# Designing an antibody Fv against a Burkholderiaceae fimbrial protein

The target is a fimbrial protein from Burkholderiaceae.

Target sequence: MTSITARGCNVTTPSVGVTLPSVSLSSPASTGAVAGNTPFSLGLNCSAGTLVNLTLTDATTPSNTSNVLTLGSGATASGVGTQIPNGMTPIVYGADSSAAGNNNQWFAGTANGGPMTLPLNVRYIRTANPITPGKVAGLATFTLSYQ

Starting Fv, with each chain numbered sequentially: VH: QVQLQQSGADLVRPGASVKLSCTASGFFFANTLMHWVKQRPEQGLEWIGRILPGVDFKKYAPKFQDKATLTADTSSNTAYLQLSSLTSEDTAVYYCGRRTDFDSWGQGTTLTVSS VL: DIVMTQSQKLMSTSVGDRVSITCKASQIVRNWVAWYQQKPGQSPKPLIYLASNRHTGVPDRFTGSGSGTDFTLTINNVQSDDLADYFCLQYYDSPQTFGAGTKLELK

The two are predicted to dock like this:
């Protein structure tokens, strides 16, 4: 008898669009003020025992390693960006790589087998004064690694 | 296993257009930045641009802004490079690459522009 | 555009030698540099990402170093299979740009 246990995940939510509520960020407000926290989830289907590591990459500016997503195509606002908190801590964007030990890769959990949901949030953050009101848009990709 | 399979060599006339393909397997294509480069012996490798196949997002090198059009079809996991108004300067090998650090390369497509 | 300069176009070596191939960026690119190996008629093979990390399957005799503007690919104990073209890429800023390459050949 020979048994080989495959490790890995299939993505069940290949694209997640999140529409944040319209918010009025009053002026003057300090840089770093946040608003509009909106939950979303990534869906995976994983073999049991898989250690799931995740890197999010800013698709607009792949070299961005801050915790603020750059405004993407079609954005008209200024002085504001978006963040993706994991719990209380906004994630830091990392290199567009699946390599083990990729920069700003974070441990998302151990799979129990079958469906796995990764709860996240997205929010506005004030990056400058003054803010120019308008459309805020951003794009991120996510990469799974199993180390 | 990650694979990038490119279309075969092509011989075209000046002034025409051509559409080169790169079919991906072994990874989540719709969520992965795909890149294109041009290789000529005298000029080396030149980055053309990138596309995120799942959405309408493209970025071009300024040199290729009016020459190249990047598209993708997520139902067939295929990225495309269209080159217009072909001249002899477009004769090259064209590669597709996965991710911004090019951690996988297609086998290349040789394009020859000749009258 | 950021220019990546590989000052040596051709380097001659012997099996067992240590060689260093350099790449200089015209502006600071931090550690956003990759290295590739290309043999005639083949597509490039990734060696190094983020200046110093080896890709899976790359022998440990290949090492990358540097940050800022000056980068080096070092090949220890050169093997005959290492005779190829080597080039760098900066992927810090768009357009991403490649070095012109360094050919490694036997003496």
């Amino acid at each position: 008898m020979t048994s080989i246990t495959a490790r890995g995940c299939n993505v069940t939510t290949p694209s997640v669009g999140v529409t944040l509520p319209s918010v009025s960020l009053s002026s003057p407000a300090s840089t770093g003020a946040v608003a509009g926290n909106t939950p979303f989830s990534l869906g995976l289907n994983c073999s049991a025992g898989t250690l799931v590591n995740l890197t999010l990459t800013d698709a607009t500016t792949p070299s961005n390693t801050s915790n603020v997503l750059t405004l993407g195509s079609g954005a008209t606002a200024s002085g504001v960006g978006t963040q993706i908190p994991n719990g209380m801590t906004p994630i830091v964007y990392g290199a567009d790589s699946s390599a083990a030990g990729n920069n700003n890769q974070w441990f998302a959990g151990t799979a129990n087998g079958g469906p796995m949901t990764l709860p996240l949030n997205v929010r506005y953050i004030r990056t400058a004064n003054p803010i120019t009101p308008g459309k805020v848009a951003g794009l991120a990709t996510f990469t799974l690694s199993y180390q | 296993q990650v694979q990038l399979q490119q279309s075969g060599a092509d011989l075209v006339r000046p002034g025409a257009s051509v559409k080169l393909s790169c079919t991906a397997s072994g990874f989540f294509f719709a969520n992965t930045l795909m890149h294109w480069v041009k290789q000529r012996p005298e000029q080396g490798l030149e980055w053309i641009g990138r596309i995120l196949p799942g959405v309408d997002f493209k970025k071009y090198a300024p040199k290729f802004q009016d020459k190249a059009t990047l598209t993708a079809d997520t139902s067939s996991n295929t990225a495309y490079l269209q080159l217009s108004s072909l001249t002899s300067e477009d004769t090259a090998v064209y590669y597709c690459g996965r991710r911004t650090d090019f951690d996988s390369w297609g086998q290349g497509t040789t394009l020859t522009v000749s009258s | 555009d950021i220019v990546m300069t590989q000052s040596q176009k051709l380097m001659s070596t012997s099996v067992g030698d240590r060689v260093s191939i350099t790449c200089k960026a015209s502006q600071i690119v931090r550690n956003w540099v990759a290295w590739y190996q290309q043999k005639p008629g083949q597509s490039p093979k990734p060696l190094i990402y983020l200046a110093s990390n080896r890709h899976t399957g790359v022998p440990d005799r290949f090492t990358g170093s540097g940050s800022g503007t000056d980068f080096t690919l070092t090949i220890n104990n050169v093997q005959s299979d290492d005779l190829a073209d080597y080039f760098c890429l900066q992927y810090y800023d768009s357009p991403q740009t490649f070095g012109a390459g360094t050919k490694l050949e036997l003496k």

No experiment stands behind these structures or binding outcomes; all are predictions.

## Step 1: heavy-chain p.Phe57Tyr / light-chain p.Gln96Tyr

The thing to know about p.Phe57Tyr/p.Gln96Tyr is that it is predicted to strengthen the interaction. Heavy-chain Phe57, in CDR-H2, packs against target Ala59, Thr60 and Leu139. Tyrosine keeps the Ala59 and Leu139 packing and adds a hydrogen bond to the Ala59 backbone, plausibly through its hydroxyl. In CDR-L3, Gln96 has no steady contact and Tyr96 only grazes target Pro62. Position 57 looks the likelier contributor, but the two are not separated. Both enter the current lead.

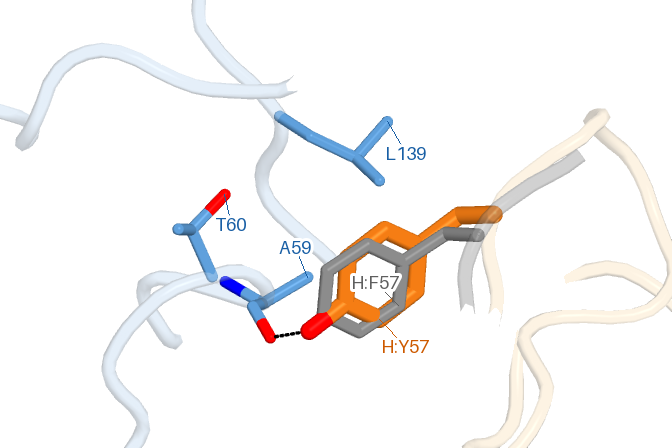
Heavy-chain p.Phe57Tyr beside target Ala59, Thr60 and Leu139, with the old side chain gray, the new one orange and the target blue. Only one of the repeated predictions is pictured each time, with dashes for its possible hydrogen bonds; the description keeps to bonds found in a majority of the models.

## Step 2: heavy-chain p.Tyr57His / light-chain p.Leu50Phe

With p.Tyr57His/p.Leu50Phe, the binder is predicted to hold the target far more loosely. Heavy-chain His57 still reaches target Leu139 but loses both the packing and the hydrogen bond at Ala59, perhaps because it is shorter. Light-chain Phe50, in CDR-L2, packs against target Asn103, which leucine only brushes. Either mutation could be responsible, and neither is kept.

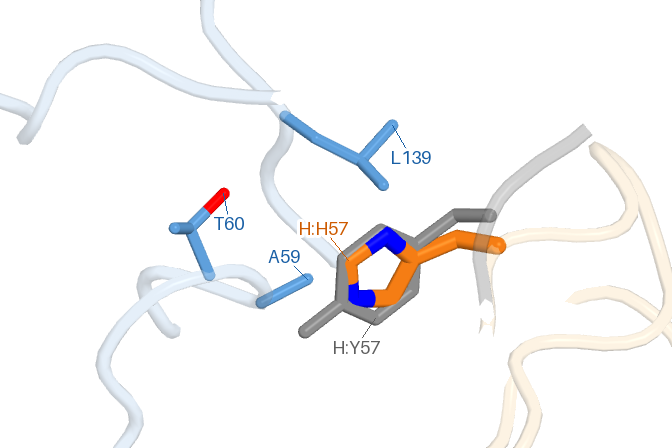
Heavy-chain p.Tyr57His with target Ala59, Thr60 and Leu139.

## Step 3: heavy-chain p.Phe28Ile/p.Asp101Arg

For this binder, p.Phe28Ile/p.Asp101Arg is predicted to be roughly binding-neutral. In CDR-H1, Phe28 lies across target Val11, Pro14 and Phe142, while the smaller isoleucine retains only Val11. CDR-H3 residue 101 merely skims target Asp96 and Ser97 with either charge. That broad ring contact appears dispensable, unless the mutations offset each other. The current lead stands.

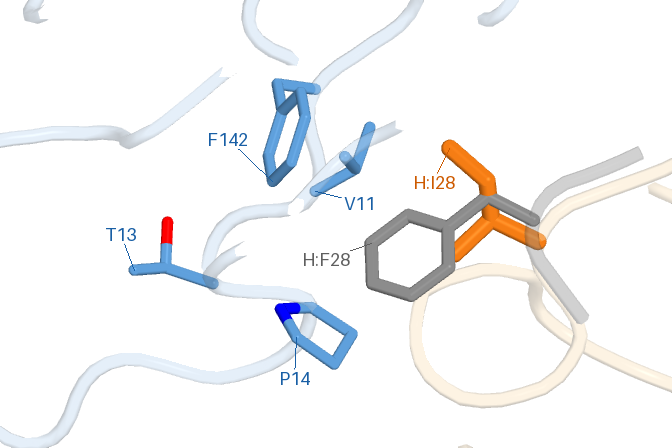
Heavy-chain p.Phe28Ile with target Val11, Thr13, Pro14 and Phe142.

## Step 4: heavy-chain p.Asn31Asp/p.Tyr57Arg

The p.Asn31Asp/p.Tyr57Arg pair greatly weakens the predicted interaction, leaving no reliable pose. In the current lead, CDR-H1 Asn31 rests on target Thr141 and Phe142 and hydrogen-bonds to the Phe142 backbone. Aspartate lacks the amide donor, and arginine at 57 brings charge to the nonpolar patch at target Ala59 and Leu139. Either could explain the loss, and both are dropped.

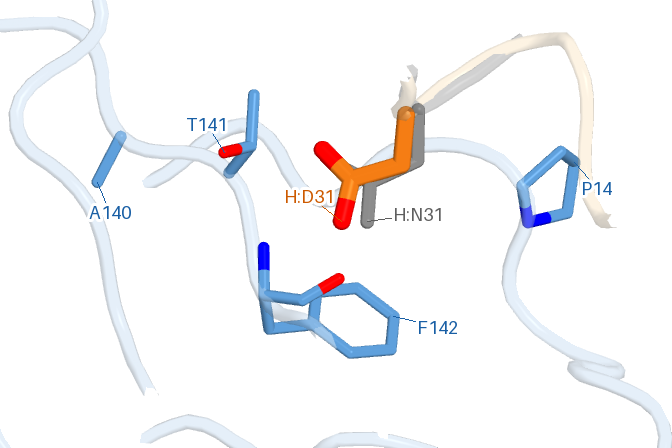
Heavy-chain p.Asn31Asp, laid onto the earlier pose, with target Pro14, Ala140, Thr141 and Phe142.

## Step 5: heavy-chain p.Leu33Phe / light-chain p.Tyr92Leu

Once p.Leu33Phe/p.Tyr92Leu is adopted, the binder is expected to bind more tightly. CDR-H1 Leu33 hardly reaches target Ala59, Pro62 and Asp96, whereas phenylalanine packs against Ala59 and Pro62, apparently filling spare room. CDR-L3 Leu92 preserves the hydrogen bond from its own backbone to target Ser63. Elsewhere, heavy-chain Asn31 trades packing for a backbone hydrogen bond to target Thr141, and light-chain Arg30 gains one to the target's Ser63 backbone. Both mutations are carried forward.

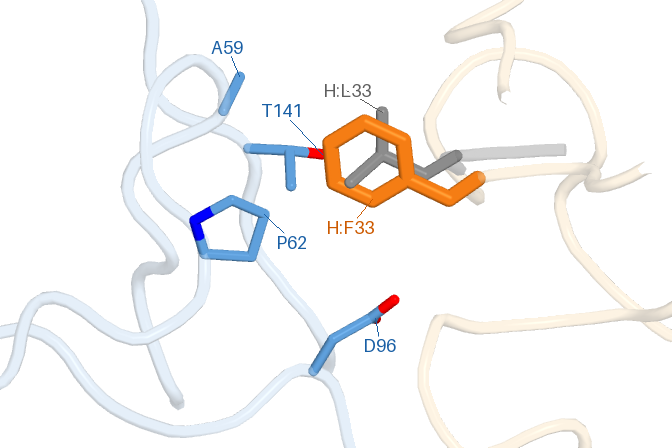
Heavy-chain p.Leu33Phe with target Ala59, Pro62, Asp96 and Thr141.

## Step 6: heavy-chain p.Arg50Trp / light-chain p.Leu50Phe

Here p.Arg50Trp/p.Leu50Phe hinders predicted binding. CDR-H2 Arg50 hydrogen-bonds to the backbone of target Ala59 and Thr60 and lies against Pro62. Tryptophan, rigid and with a single donor, only grazes Ala59. Light-chain Phe50 now packs against target Ala95. The lost hydrogen bonds are a plausible cause, though Phe50 also features in step 2 and may share the blame. Neither is kept.

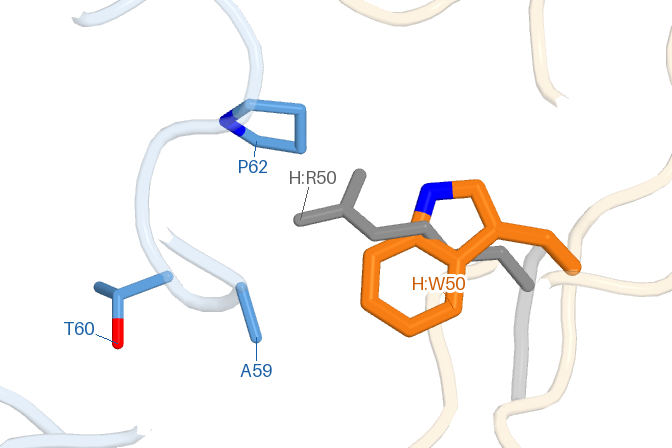
Heavy-chain p.Arg50Trp with target Ala59, Thr60 and Pro62.

## Step 7: light-chain p.Trp32Ala/p.Leu92Asn

The thing to know about p.Trp32Ala/p.Leu92Asn is that it severely weakens the modelled interaction, with no dependable pose. CDR-L1 Trp32 covers target Ser63 and Ala95, a surface alanine is too small to span. Asparagine at 92 could in principle keep the backbone hydrogen bond to target Ser63, so suspicion falls mainly on the missing indole. The pair is discarded.

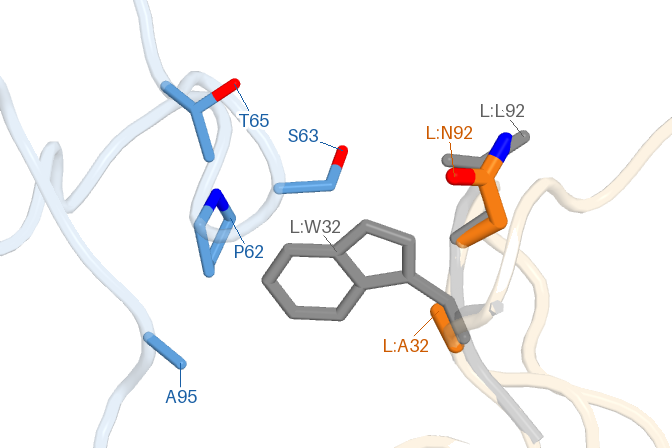
Light-chain p.Trp32Ala/p.Leu92Asn, laid onto the earlier pose, with target Pro62, Ser63, Thr65 and Ala95.

## Step 8: light-chain p.His55Asn

With p.His55Asn, the binder is predicted to bind more tightly. Neither residue at this CDR-L2 position touches the target steadily. Heavy-chain Arg99, in CDR-H3, gains a hydrogen bond to target Ser98 while giving up its salt bridge to Asp96 and its hydrogen bond to Thr143. The effect is presumably indirect, and the contacts do not really explain it. Asn55 joins the current lead.

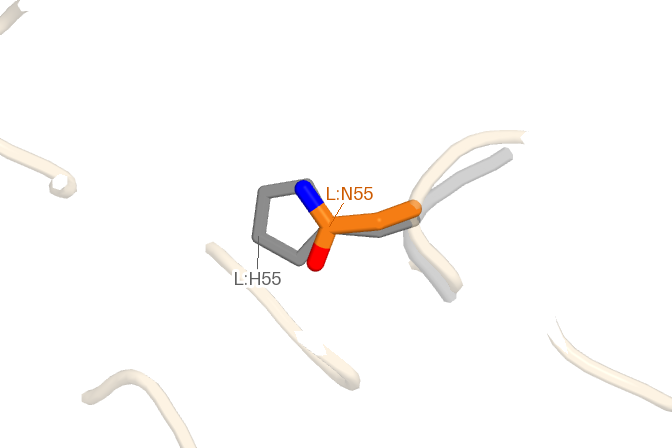
Light-chain p.His55Asn, with no target residue close enough to draw.

## Step 9: heavy-chain p.Phe102Leu / light-chain p.Leu92Tyr

The p.Phe102Leu/p.Leu92Tyr combination is essentially binding-neutral in the prediction. CDR-H3 residue 102 makes no steady target contact either way. Light-chain Tyr92 packs against target Ser63 and bonds to it through its backbone, just as leucine does, although light-chain Arg30 loses its bond there. A main-chain contact would explain this tolerance. The current lead is unchanged.

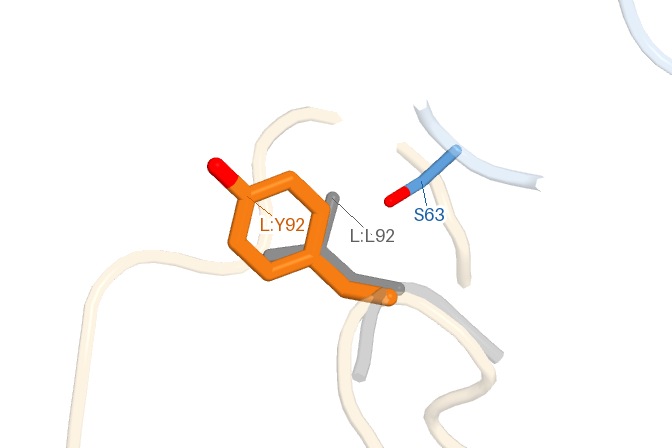
Light-chain p.Leu92Tyr with target Ser63.

## Step 10: heavy-chain p.Lys58Val

On its own, p.Lys58Val leaves the predicted interaction about where it is. Neither lysine nor valine at this CDR-H2 position engages the target. Neighbouring Tyr57 picks up packing against target Thr60 without evident benefit, and Lys58 stays.

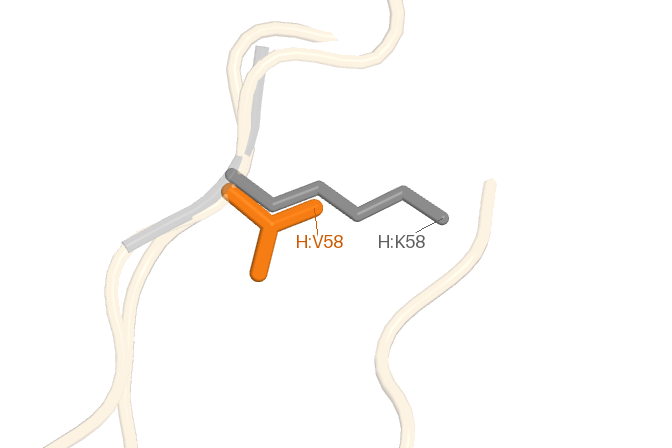
Heavy-chain p.Lys58Val, with no target residue within drawing range.

## Step 11: heavy-chain p.Asp56Ser

With p.Asp56Ser in place, the binder is expected to bind more loosely. Neither side chain contacts the target steadily, while heavy-chain Arg99 swaps its hydrogen bond to target Ser98 for the Asp96 salt bridge. Aspartate may help shape CDR-H2, but the contacts offer no clear cause. Asp56 is retained.

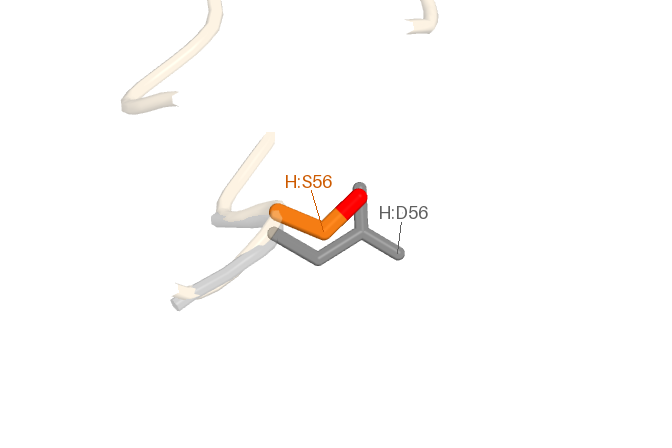
Heavy-chain p.Asp56Ser, with no target residue near enough to show.

## Step 12: heavy-chain p.Phe102Leu

Taken alone, p.Phe102Leu is predicted to be about binding-neutral. Again neither side chain engages the target, and the mutation is not adopted. This suggests that light-chain p.Leu92Tyr is also neutral in step 9, and hence that heavy-chain Phe33 probably supplies the gain in step 5.

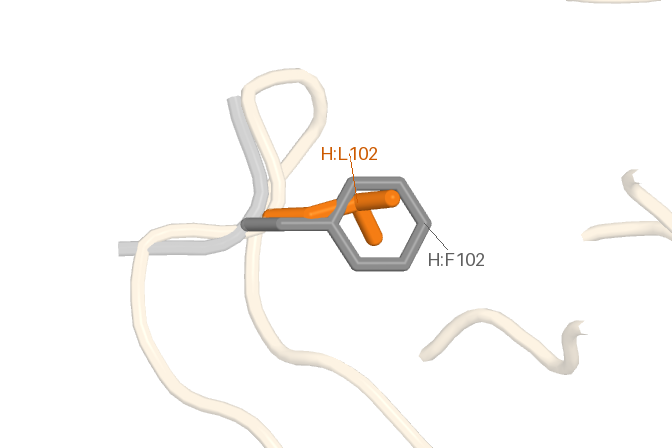
Heavy-chain p.Phe102Leu, with no target residue drawn.

## Step 13: light-chain p.Trp32Arg

The thing to know about p.Trp32Arg is that it sharply weakens the predicted interaction, and no credible pose remains. In the current lead, the indole packs against target Pro62, Ser63 and Ala95. Arginine is large, but flexible and charged. Together with step 7, this suggests that the site needs a broad, flat ring rather than mere bulk. Trp32 stays.

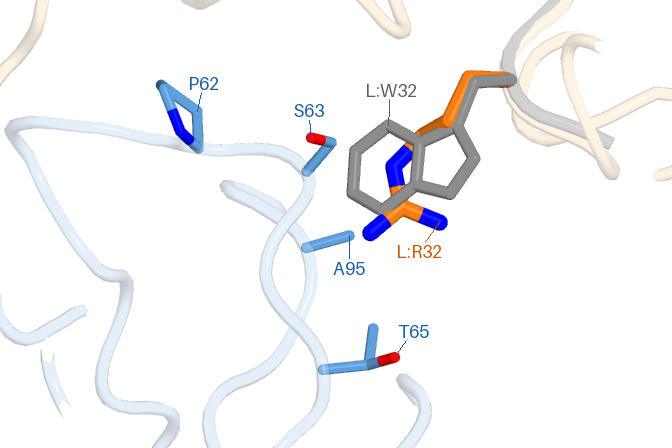
Light-chain p.Trp32Arg with target Pro62, Ser63, Thr65 and Ala95.

## Step 14: heavy-chain p.Leu52Asp

Carrying p.Leu52Asp, the binder is predicted to bind far more loosely and has no well-defined pose. CDR-H2 Leu52 packs against target Thr141. Aspartate probably removes that nonpolar contact and buries a carboxylate with nothing to neutralize it. The mutation is rejected.

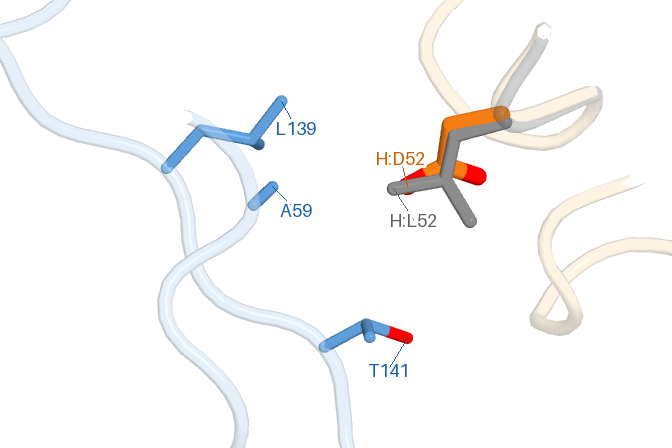
Heavy-chain p.Leu52Asp, laid onto the earlier pose, with target Ala59, Leu139 and Thr141.

## Step 15: heavy-chain p.Tyr57Gly

For this binder, p.Tyr57Gly greatly hinders predicted binding. Glycine loses the packing against target Ala59 and Leu139 and the hydrogen bond to the Ala59 backbone, and may also loosen the loop. Heavy-chain Arg99 regains its bonds to target Asp96 and Thr143 in place of Ser98, which does not compensate. This single mutation supports a need for the ring, consistent with steps 2 and 4. Tyr57 is kept.

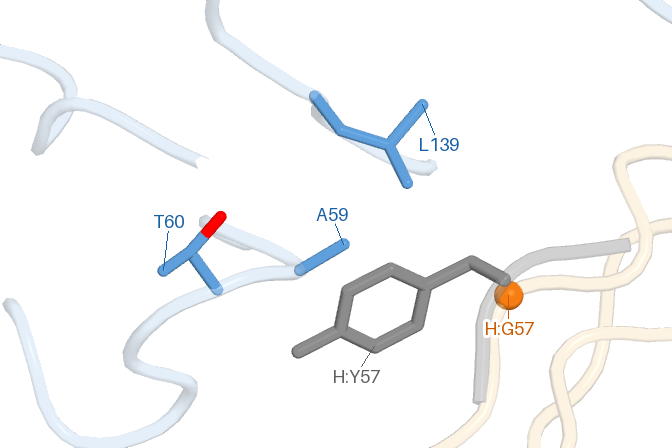
Heavy-chain p.Tyr57Gly with target Ala59, Thr60 and Leu139.

## The final design

The best design is the one from step 8, combining heavy-chain p.Leu33Phe/p.Phe57Tyr with light-chain p.His55Asn/p.Tyr92Leu/p.Gln96Tyr. It is predicted to bind far better than the start, with a confidently modelled interface.

Final sequence: VH: QVQLQQSGADLVRPGASVKLSCTASGFFFANTFMHWVKQRPEQGLEWIGRILPGVDYKKYAPKFQDKATLTADTSSNTAYLQLSSLTSEDTAVYYCGRRTDFDSWGQGTTLTVSS VL: DIVMTQSQKLMSTSVGDRVSITCKASQIVRNWVAWYQQKPGQSPKPLIYLASNRNTGVPDRFTGSGSGTDFTLTINNVQSDDLADYFCLQYLDSPYTFGAGTKLELK

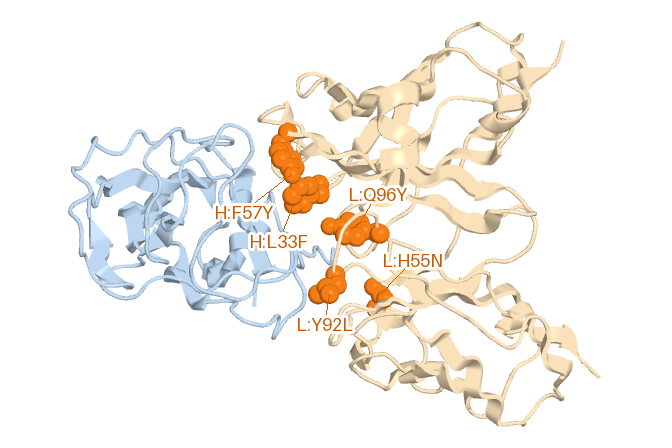
The final complex, with the target pale blue, the binder pale orange and the side chains that differ from the start as orange spheres.

## What this target wants

The predictions favor aromatic rings against the target's Ala59–Ser63 loop: heavy-chain Tyr57 at Ala59 and Leu139, heavy-chain Phe33 at Ala59 and Pro62, and light-chain Trp32 at Pro62, Ser63 and Ala95. They also favor nonpolar heavy-chain Leu52 against target Thr141.

Around this core, the favored designs hydrogen-bond to the target's backbone, with heavy-chain Arg50 at Ala59 and Thr60 and Asn31 at Phe142, though neither is tested alone. Heavy-chain Arg99 and Thr100 hold the target's Asp96–Ser98 loop, where a salt bridge is no guarantee of better predicted binding.

Away from the contacts, the predictions prefer light-chain Asn55 and heavy-chain Asp56, for unclear reasons. Heavy-chain 58 and 102 tolerate the substitutions tried, as apparently do heavy-chain 28 and 101, and light-chain 92 accepts leucine or tyrosine. Above all, the predictions argue against stripping the rings from heavy-chain 57 or light-chain 32, or putting charge at those positions or at heavy-chain 52.